# Designing a minibinder against ribosomal protein uS9

The target was the small ribosomal subunit protein uS9 from Actinomycetes.

Target sequence: MTETTPAPQTPAAPAGPAQSFVLERPIQTVGRRKEAVVRVRLVPGTGKFDLNGRSLEDYFPNKVHQQLIKAPLVTVDRVESFDIFAHLGGGGPSGQAGALRLGIARALILVSPEDRPALKKAGFLTRDPRATERKKYGLKKARKAPQYSKR

Starting binder sequence: QEEEEEEEGILKFEYKGEKIEVEIDDPETVFISMPLDEGEEDLSDEDYEVFMKIFDLVKKNKDDEDFDYRKEIQKLLDENQ

None of these binders was made or assayed, so every structure and binding effect described here is a prediction.

1. The first mutant combined E8S and V30E, and its predicted affinity was far lower than that of the starting design. The binder's Glu8, in the first helix, had rested against the target's Lys136, while Val30, in the third strand, had paired its backbone with the target's Arg32. The mutant could not be placed reliably on the target. Swapping a strand-favoring valine for glutamate may have upset that pairing, although the two substitutions were not separated.

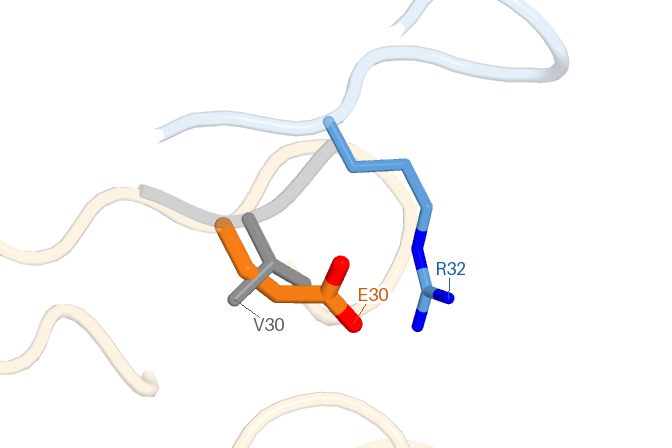
V30E beside the target's Arg32, with the old side chain in gray, the new one in orange and target residues in blue. In every panel, a dashed line is a polar contact in that particular model; some don't hold up in repeat predictions, and the text doesn't count them.

2. Together, P27S and E28Q made predicted binding much weaker. Both lay in the loop before the binder's third strand, where Pro27 had no consistent target contact and Glu28 lay against the target's Lys34, sharing a backbone hydrogen bond with it. No dependable bound arrangement emerged. Glutamine can form the same backbone bond, so the lost charge or the lost rigidity of proline seems a likelier cause.

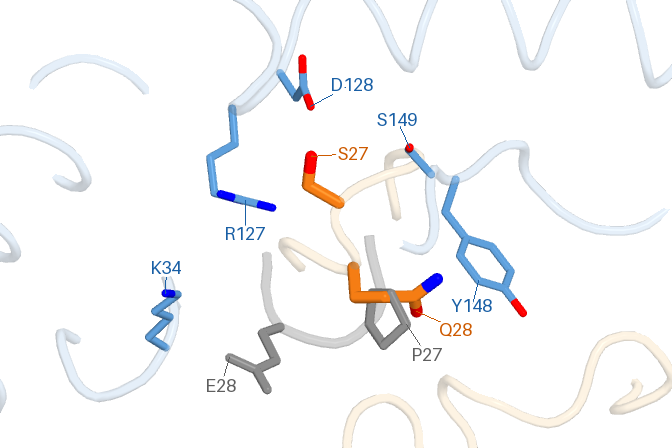
P27S and E28Q, overlaid on the earlier pose, near the target's Lys34, Arg127 and Asp128.

3. F31Y, in the binder's third strand, was predicted to be strongly deleterious. Phe31 had nestled among the target's Thr29, Gly31, Leu102, Gly103 and Arg106, between a strand and a helix. Tyrosine adds only a hydroxyl, yet the binder's position became uncertain. The site probably fits the ring closely and offers little room or compensation for a polar group.

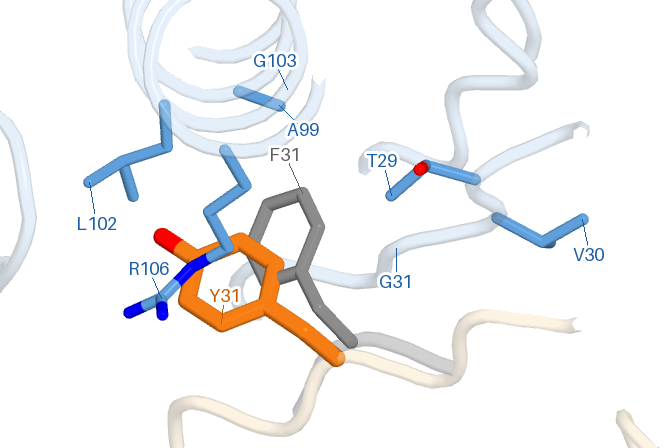
F31Y, overlaid on the earlier pose, among the target's Thr29, Gly31, Leu102, Gly103 and Arg106.

4. Predicted affinity decreased sharply with L43I. This binder loop residue had hydrogen-bonded through its backbone to the target's Gln28 and Arg39, and the mutant gave no trustworthy complex. Isoleucine branches closer to the backbone than leucine does, which may have disfavored the loop shape needed for those bonds.

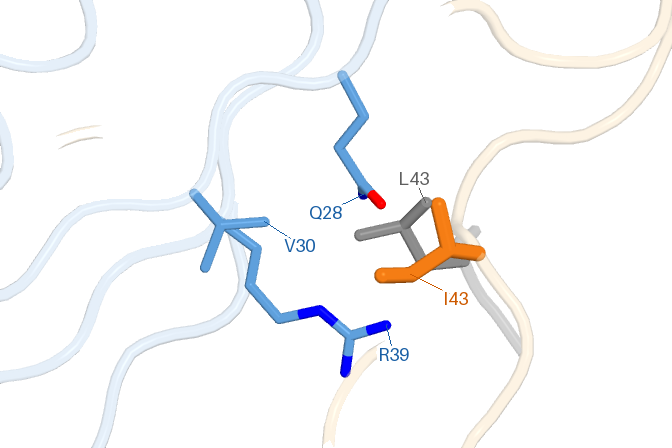
L43I, superimposed on the earlier pose, with the target's Gln28, Val30 and Arg39.

5. L36E, in the loop after the binder's third strand, was computed to be highly unfavorable. Leu36 had leaned on the target's Pro26 and Gln28 while its backbone bonded to Arg25 and Pro26. With glutamate, the binding mode was unresolved. A carboxylate may be a poor replacement for that nonpolar contact, especially in an already acidic loop.

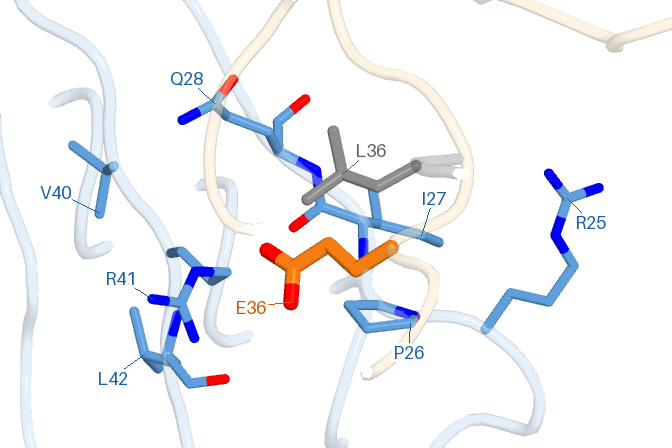
L36E, overlaid on the earlier pose, near the target's Arg25, Pro26, Gln28 and Arg41.

6. A mutant carrying V30R, F31P and K59R had much lower predicted affinity. In the binder, Val30 and Phe31 had supplied strand pairing and aromatic packing, and Lys59, in the second helix, had formed a salt bridge with the target's Glu35. No new contacts could be assigned with confidence. Proline is a natural suspect because it removes both the ring and a backbone hydrogen-bond donor, but its effect was not isolated.

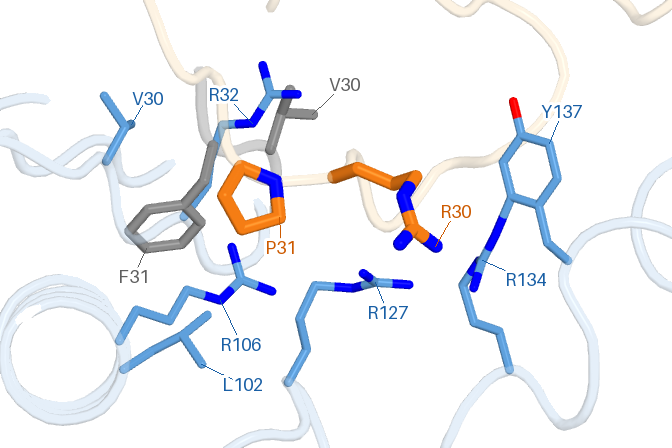
F31P and V30R with the target's Val30, Arg32, Leu102 and Arg106.

7. With E23N and L36R, predicted affinity increased, and this mutant replaced the starting design as the running best. In the binder's second strand, Asn23 traded the glutamate's salt bridge to the target's Arg106 for a hydrogen bond. The binder's Arg36 kept the backbone bonds of leucine and hydrogen-bonded to the target's Gln28. The pose also shifted: binder Phe31 moved off target Arg106 and reached Val38, binder Ser33 met target Leu110, and binder Asp42 and Leu43 lost hydrogen bonds to target His87 and Gln28, respectively. The gain could not be assigned to either substitution alone.

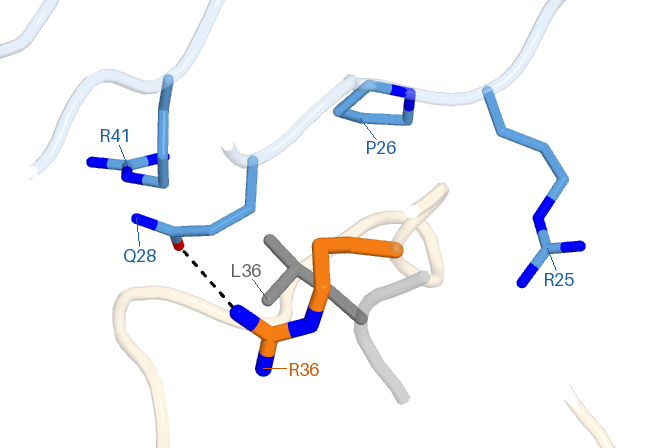
L36R with the target's Arg25, Pro26, Gln28 and Arg41.

8. The combination of N23E, F31D and Y48F was predicted to be severely deleterious, and it left the binder without a well-defined position. It restored the original glutamate at binder position 23 and removed the hydroxyl from Tyr48, a second-helix residue that had touched the target's Val30 and Arg39. It also replaced the binder's Phe31 with a short, charged side chain. That looks like the most disruptive change, given the ring's largely nonpolar surroundings, though the others may have contributed.

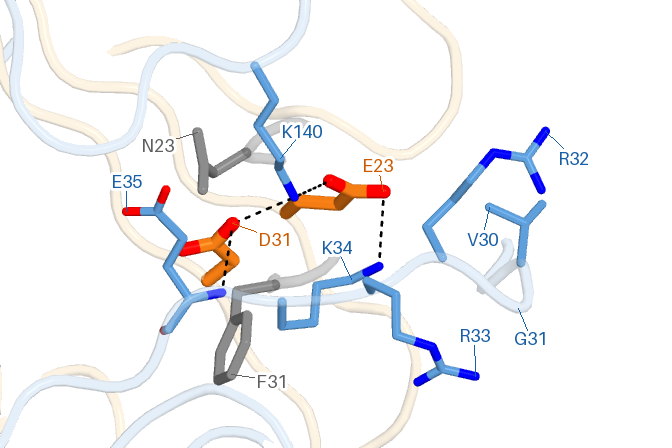
F31D and N23E, drawn with the target's Val30 through Glu35.

9. E8D, E21W and E41Q together gave stronger predicted binding, and all were carried into the new running best. The binder's Glu8 had by now no steady partner, whereas Asp8 formed salt bridges with the target's Arg116 and Lys120. In the binder's second strand, Trp21 lay against the target's Leu110 as glutamate had, offering a more hydrophobic surface. In the loop, Gln41 lost its predecessor's backbone bond to the target's Arg41 and only grazed that residue and Gln28. Among other changes, the target's Arg106 exchanged its hydrogen bond with binder Asn23 for a salt bridge with Asp25. Both the new charge pairs and the tryptophan are plausible contributors.

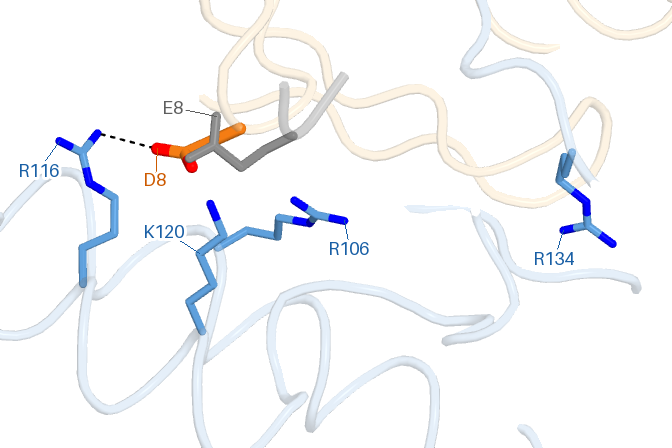
E8D with the target's Arg106, Arg116, Lys120 and Arg134.

10. Predicted binding was far weaker after L11F and F55Y. Binder position 11, in the first strand, made no lasting target contact with either side chain. Phe55, in the second helix, had covered the target's Val30, Gly31 and Arg32 and made a backbone hydrogen bond to Arg32. Tyr55 retained only the packing against Arg32. The hydroxyl may have displaced the ring, although Phe11 could also have disturbed the binder's own fold.

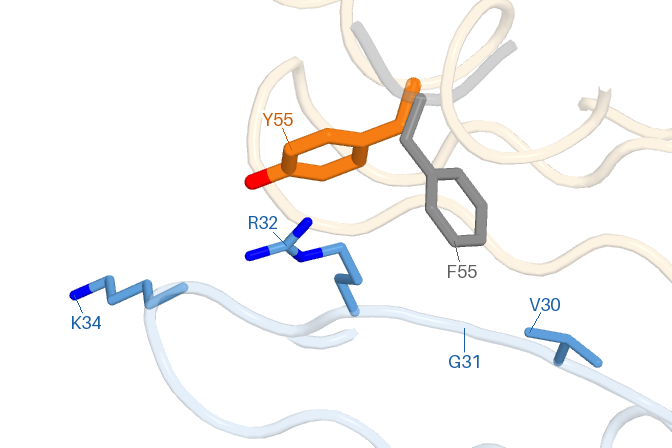
F55Y with the target's Val30, Gly31, Arg32 and Lys34.

11. Introducing I32F, R36E and Y48W was computed to be very unfavorable. The binder's Ile32 had paired with the backbone of the target's Val30, Arg36 had engaged the target's Arg25, Pro26 and Gln28, and Tyr48 had sat against the target's Val30, Val37 and Arg39. The mutant yielded no credible docked structure. Glutamate at position 36 had already been unfavorable alone, and the enlarged side chains may have added crowding.

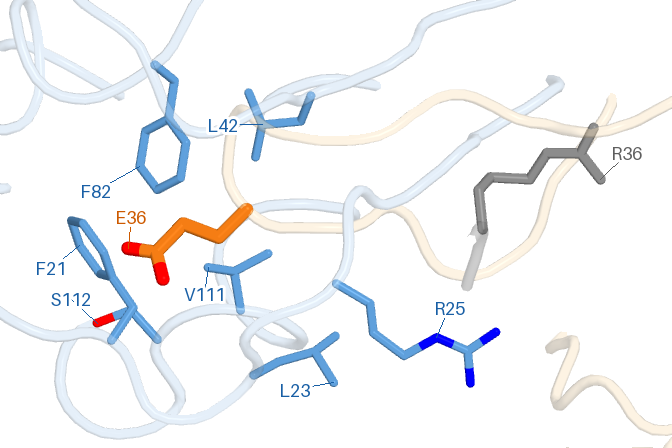
R36E, superimposed on the earlier pose, with the target's Phe21, Leu23, Arg25 and Leu42.

12. T29E, at the start of the binder's third strand, lowered predicted affinity. Threonine had rested against the target's Arg33 and Arg127. Glutamate kept those contacts, formed salt bridges with both arginines and reached the target's Leu102, so the contacts do not explain the loss. Threonine's preference for strand geometry may have mattered more than the added charge pairing.

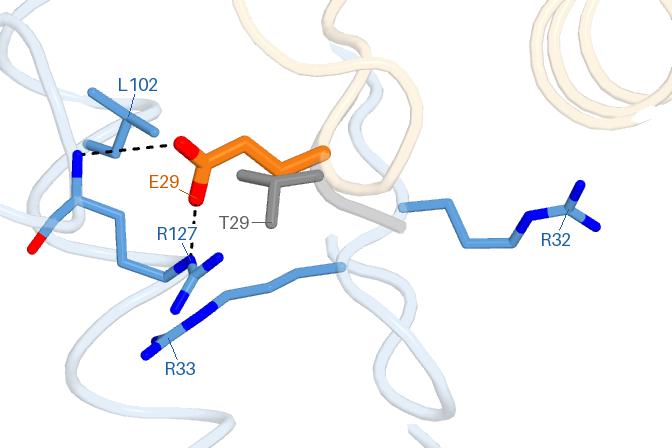
T29E with the target's Arg32, Arg33, Leu102 and Arg127.

13. Pairing M34R with F55V caused a large decrease in predicted affinity. The binder's Met34 had continued the third strand's backbone pairing at the target's Gln28, and Phe55 had spanned the target's Val30 through Arg32. Where the mutant would sit was unclear. Valine probably could not cover the same surface as the ring, while arginine brought positive charge toward a basic target, and either could have been responsible.

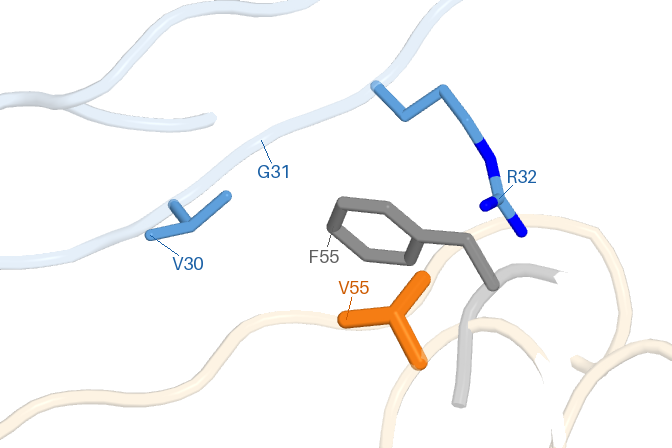
F55V with the target's Val30, Gly31 and Arg32.

14. For E28F with F55I, predicted binding was much weaker, and no reliable interface was found. The binder lost both the acidic side chain beside the target's Lys34 and the flat ring over the target's Val30, Gly31 and Arg32. The result fits the idea that hydrophobicity alone is insufficient at position 55, but the loop substitution could also account for it.

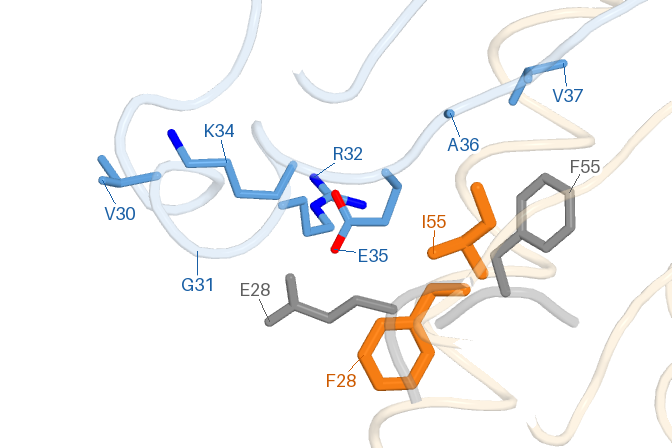
F55I and E28F with the target's Val30, Gly31, Arg32 and Lys34.

15. E28K on its own was predicted to be strongly deleterious. The binder's Glu28 had adjoined the target's Lys34 and bonded to its backbone, but the mutant had no settled placement. Reversing the charge beside the target's run of Arg32, Arg33 and Lys34 probably introduced repulsion. A preference for an acid here would also fit the earlier mutants containing glutamine and phenylalanine.

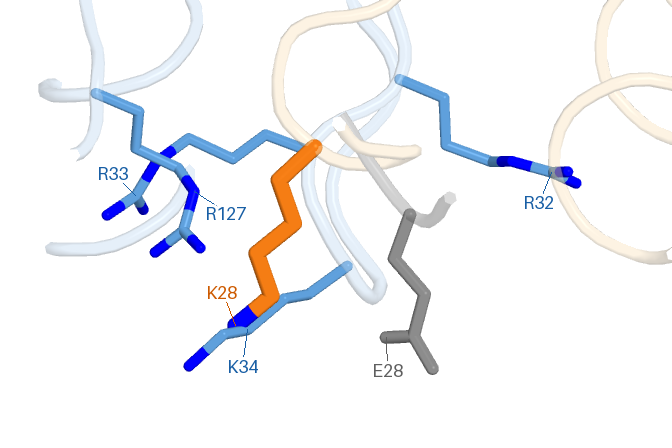
E28K, overlaid on the earlier pose, near the target's Arg32, Arg33, Lys34 and Arg127.

16. Predicted affinity decreased steeply with I24E and E65D. Neither the binder's Ile24, in the second strand, nor its loop residue Glu65 had held a steady target contact, yet the mutant's bound position was uncertain. The contacts offer no explanation. One possibility is that a charge in place of isoleucine disrupted the binder's hydrophobic core.

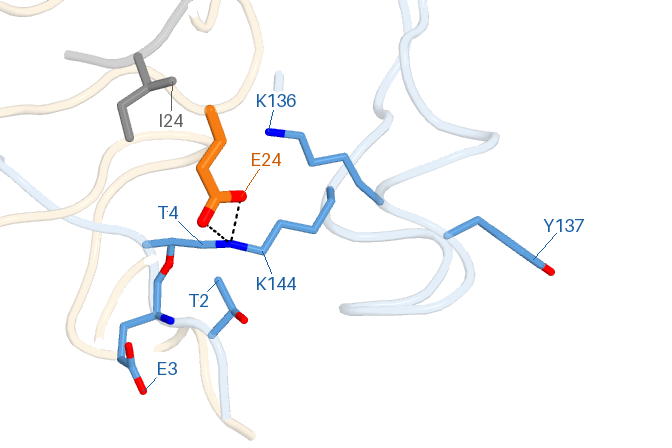
I24E with the target's Lys136, Tyr137 and Lys144.

17. T29D was computed to be unfavorable. Like glutamate at this binder position, aspartate preserved threonine's contacts with the target's Arg33 and Arg127 and added salt bridges to both. Elsewhere, the binder's Asp8 lost its bridge to the target's Arg116. Since both acids fared worse than threonine, a shared cost, such as poorer strand geometry or partial burial of a charge, seems likely.

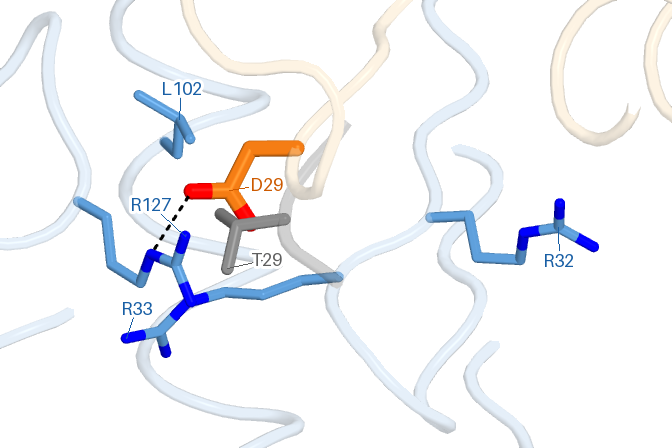
T29D with the target's Arg32, Arg33, Leu102 and Arg127.

18. R36L, a return to the original residue, was predicted to be beneficial and became the running best. The binder's Leu36 kept the backbone bond to the target's Pro26, lost the one to Arg25, and lay against Gln28 and Arg41 where arginine had touched Pro26 and Gln28. Binder Gln41 gained a backbone bond to target Arg41, and binder Asp25 regained contact with target Thr126 and the backbone of Arg127, although binder Tyr48 left target Val37. An uncharged side chain may sit more comfortably near these target arginines. The result also suggests that the seventh mutant's gain need not have come from Arg36, though the background had since changed.

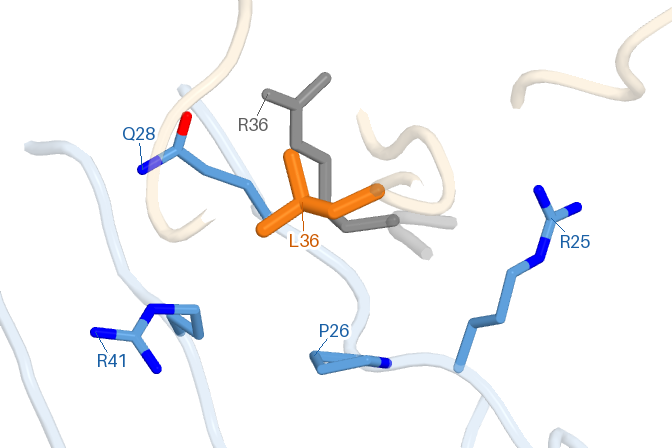
R36L with the target's Arg25, Pro26, Gln28 and Arg41.

19. With S33F, in the binder's third strand, predicted affinity was far lower. Serine had hydrogen-bonded to the target's Thr29. Phenylalanine gave up that bond while spreading across the target's Ile27, Thr29, Arg106, Ala107 and Leu110. Farther along, the binder's Asp25, Glu28 and Thr29 lost their packing against the target's Thr126, Lys34 and Arg127, respectively, although Asp25 gained a salt bridge to Arg127. The bulky ring may have won local contact at the expense of the overall fit.

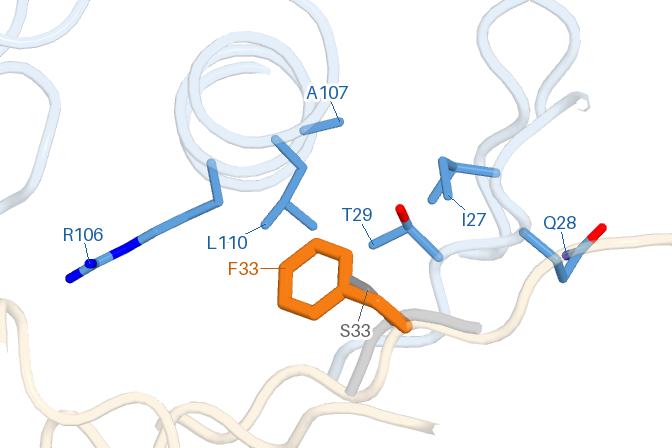
S33F among the target's Ile27, Thr29, Arg106, Ala107 and Leu110.

The best design overall was mutant 18, which differed from the start by E8D, E21W, E23N and E41Q. Its predicted binding was far stronger than that of the starting design, and its interface was modelled with confidence.

Final binder sequence: QEEEEEEDGILKFEYKGEKIWVNIDDPETVFISMPLDEGEQDLSDEDYEVFMKIFDLVKKNKDDEDFDYRKEIQKLLDENQ

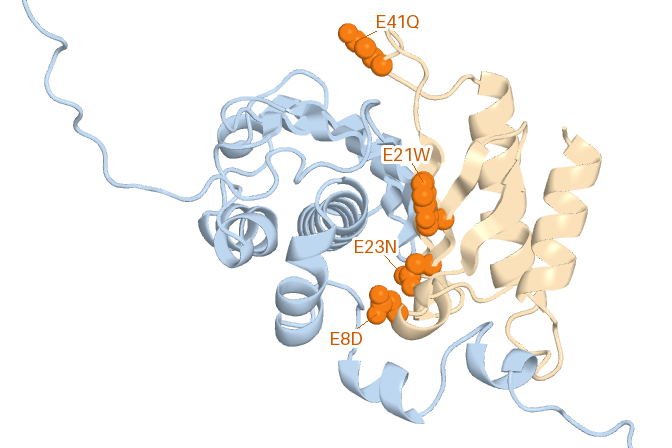
The whole final complex, with the target in pale blue, the binder in pale orange and side chains that differ from the start as orange spheres.

For this target, the predictions favor a binder strand whose Val30, Ile32 and Met34 pair with the backbone of the target's Arg32, Val30 and Gln28. At its ends, they favor an acidic Glu28 beside the target's Lys34 and a nonpolar Leu36 against the target's Gln28 and Arg41. Phenylalanine is preferred at binder position 31, against the target's Leu102 and Gly103, and probably at position 55, although that residue was never changed alone. The binder's Leu43 and Tyr48 extend the interface toward the target's Arg39, while positions 29 and 33 did best with small, neutral threonine and serine.

Around this core, the predictions favor Asp8 near the target's Arg116 and Lys120, Trp21 on its Leu110, Asn23 at its Arg106 and Gln41 by its Arg41, with the evidence supporting these as a set. They argue against a hydroxyl on the binder's Phe31, a bulky ring at position 33, isoleucine at 43, lysine at 28, and acids at 29 or 36. Even on such a basic target, extra salt bridges did not guarantee higher predicted affinity, and every predicted gain left the central strand's sequence intact.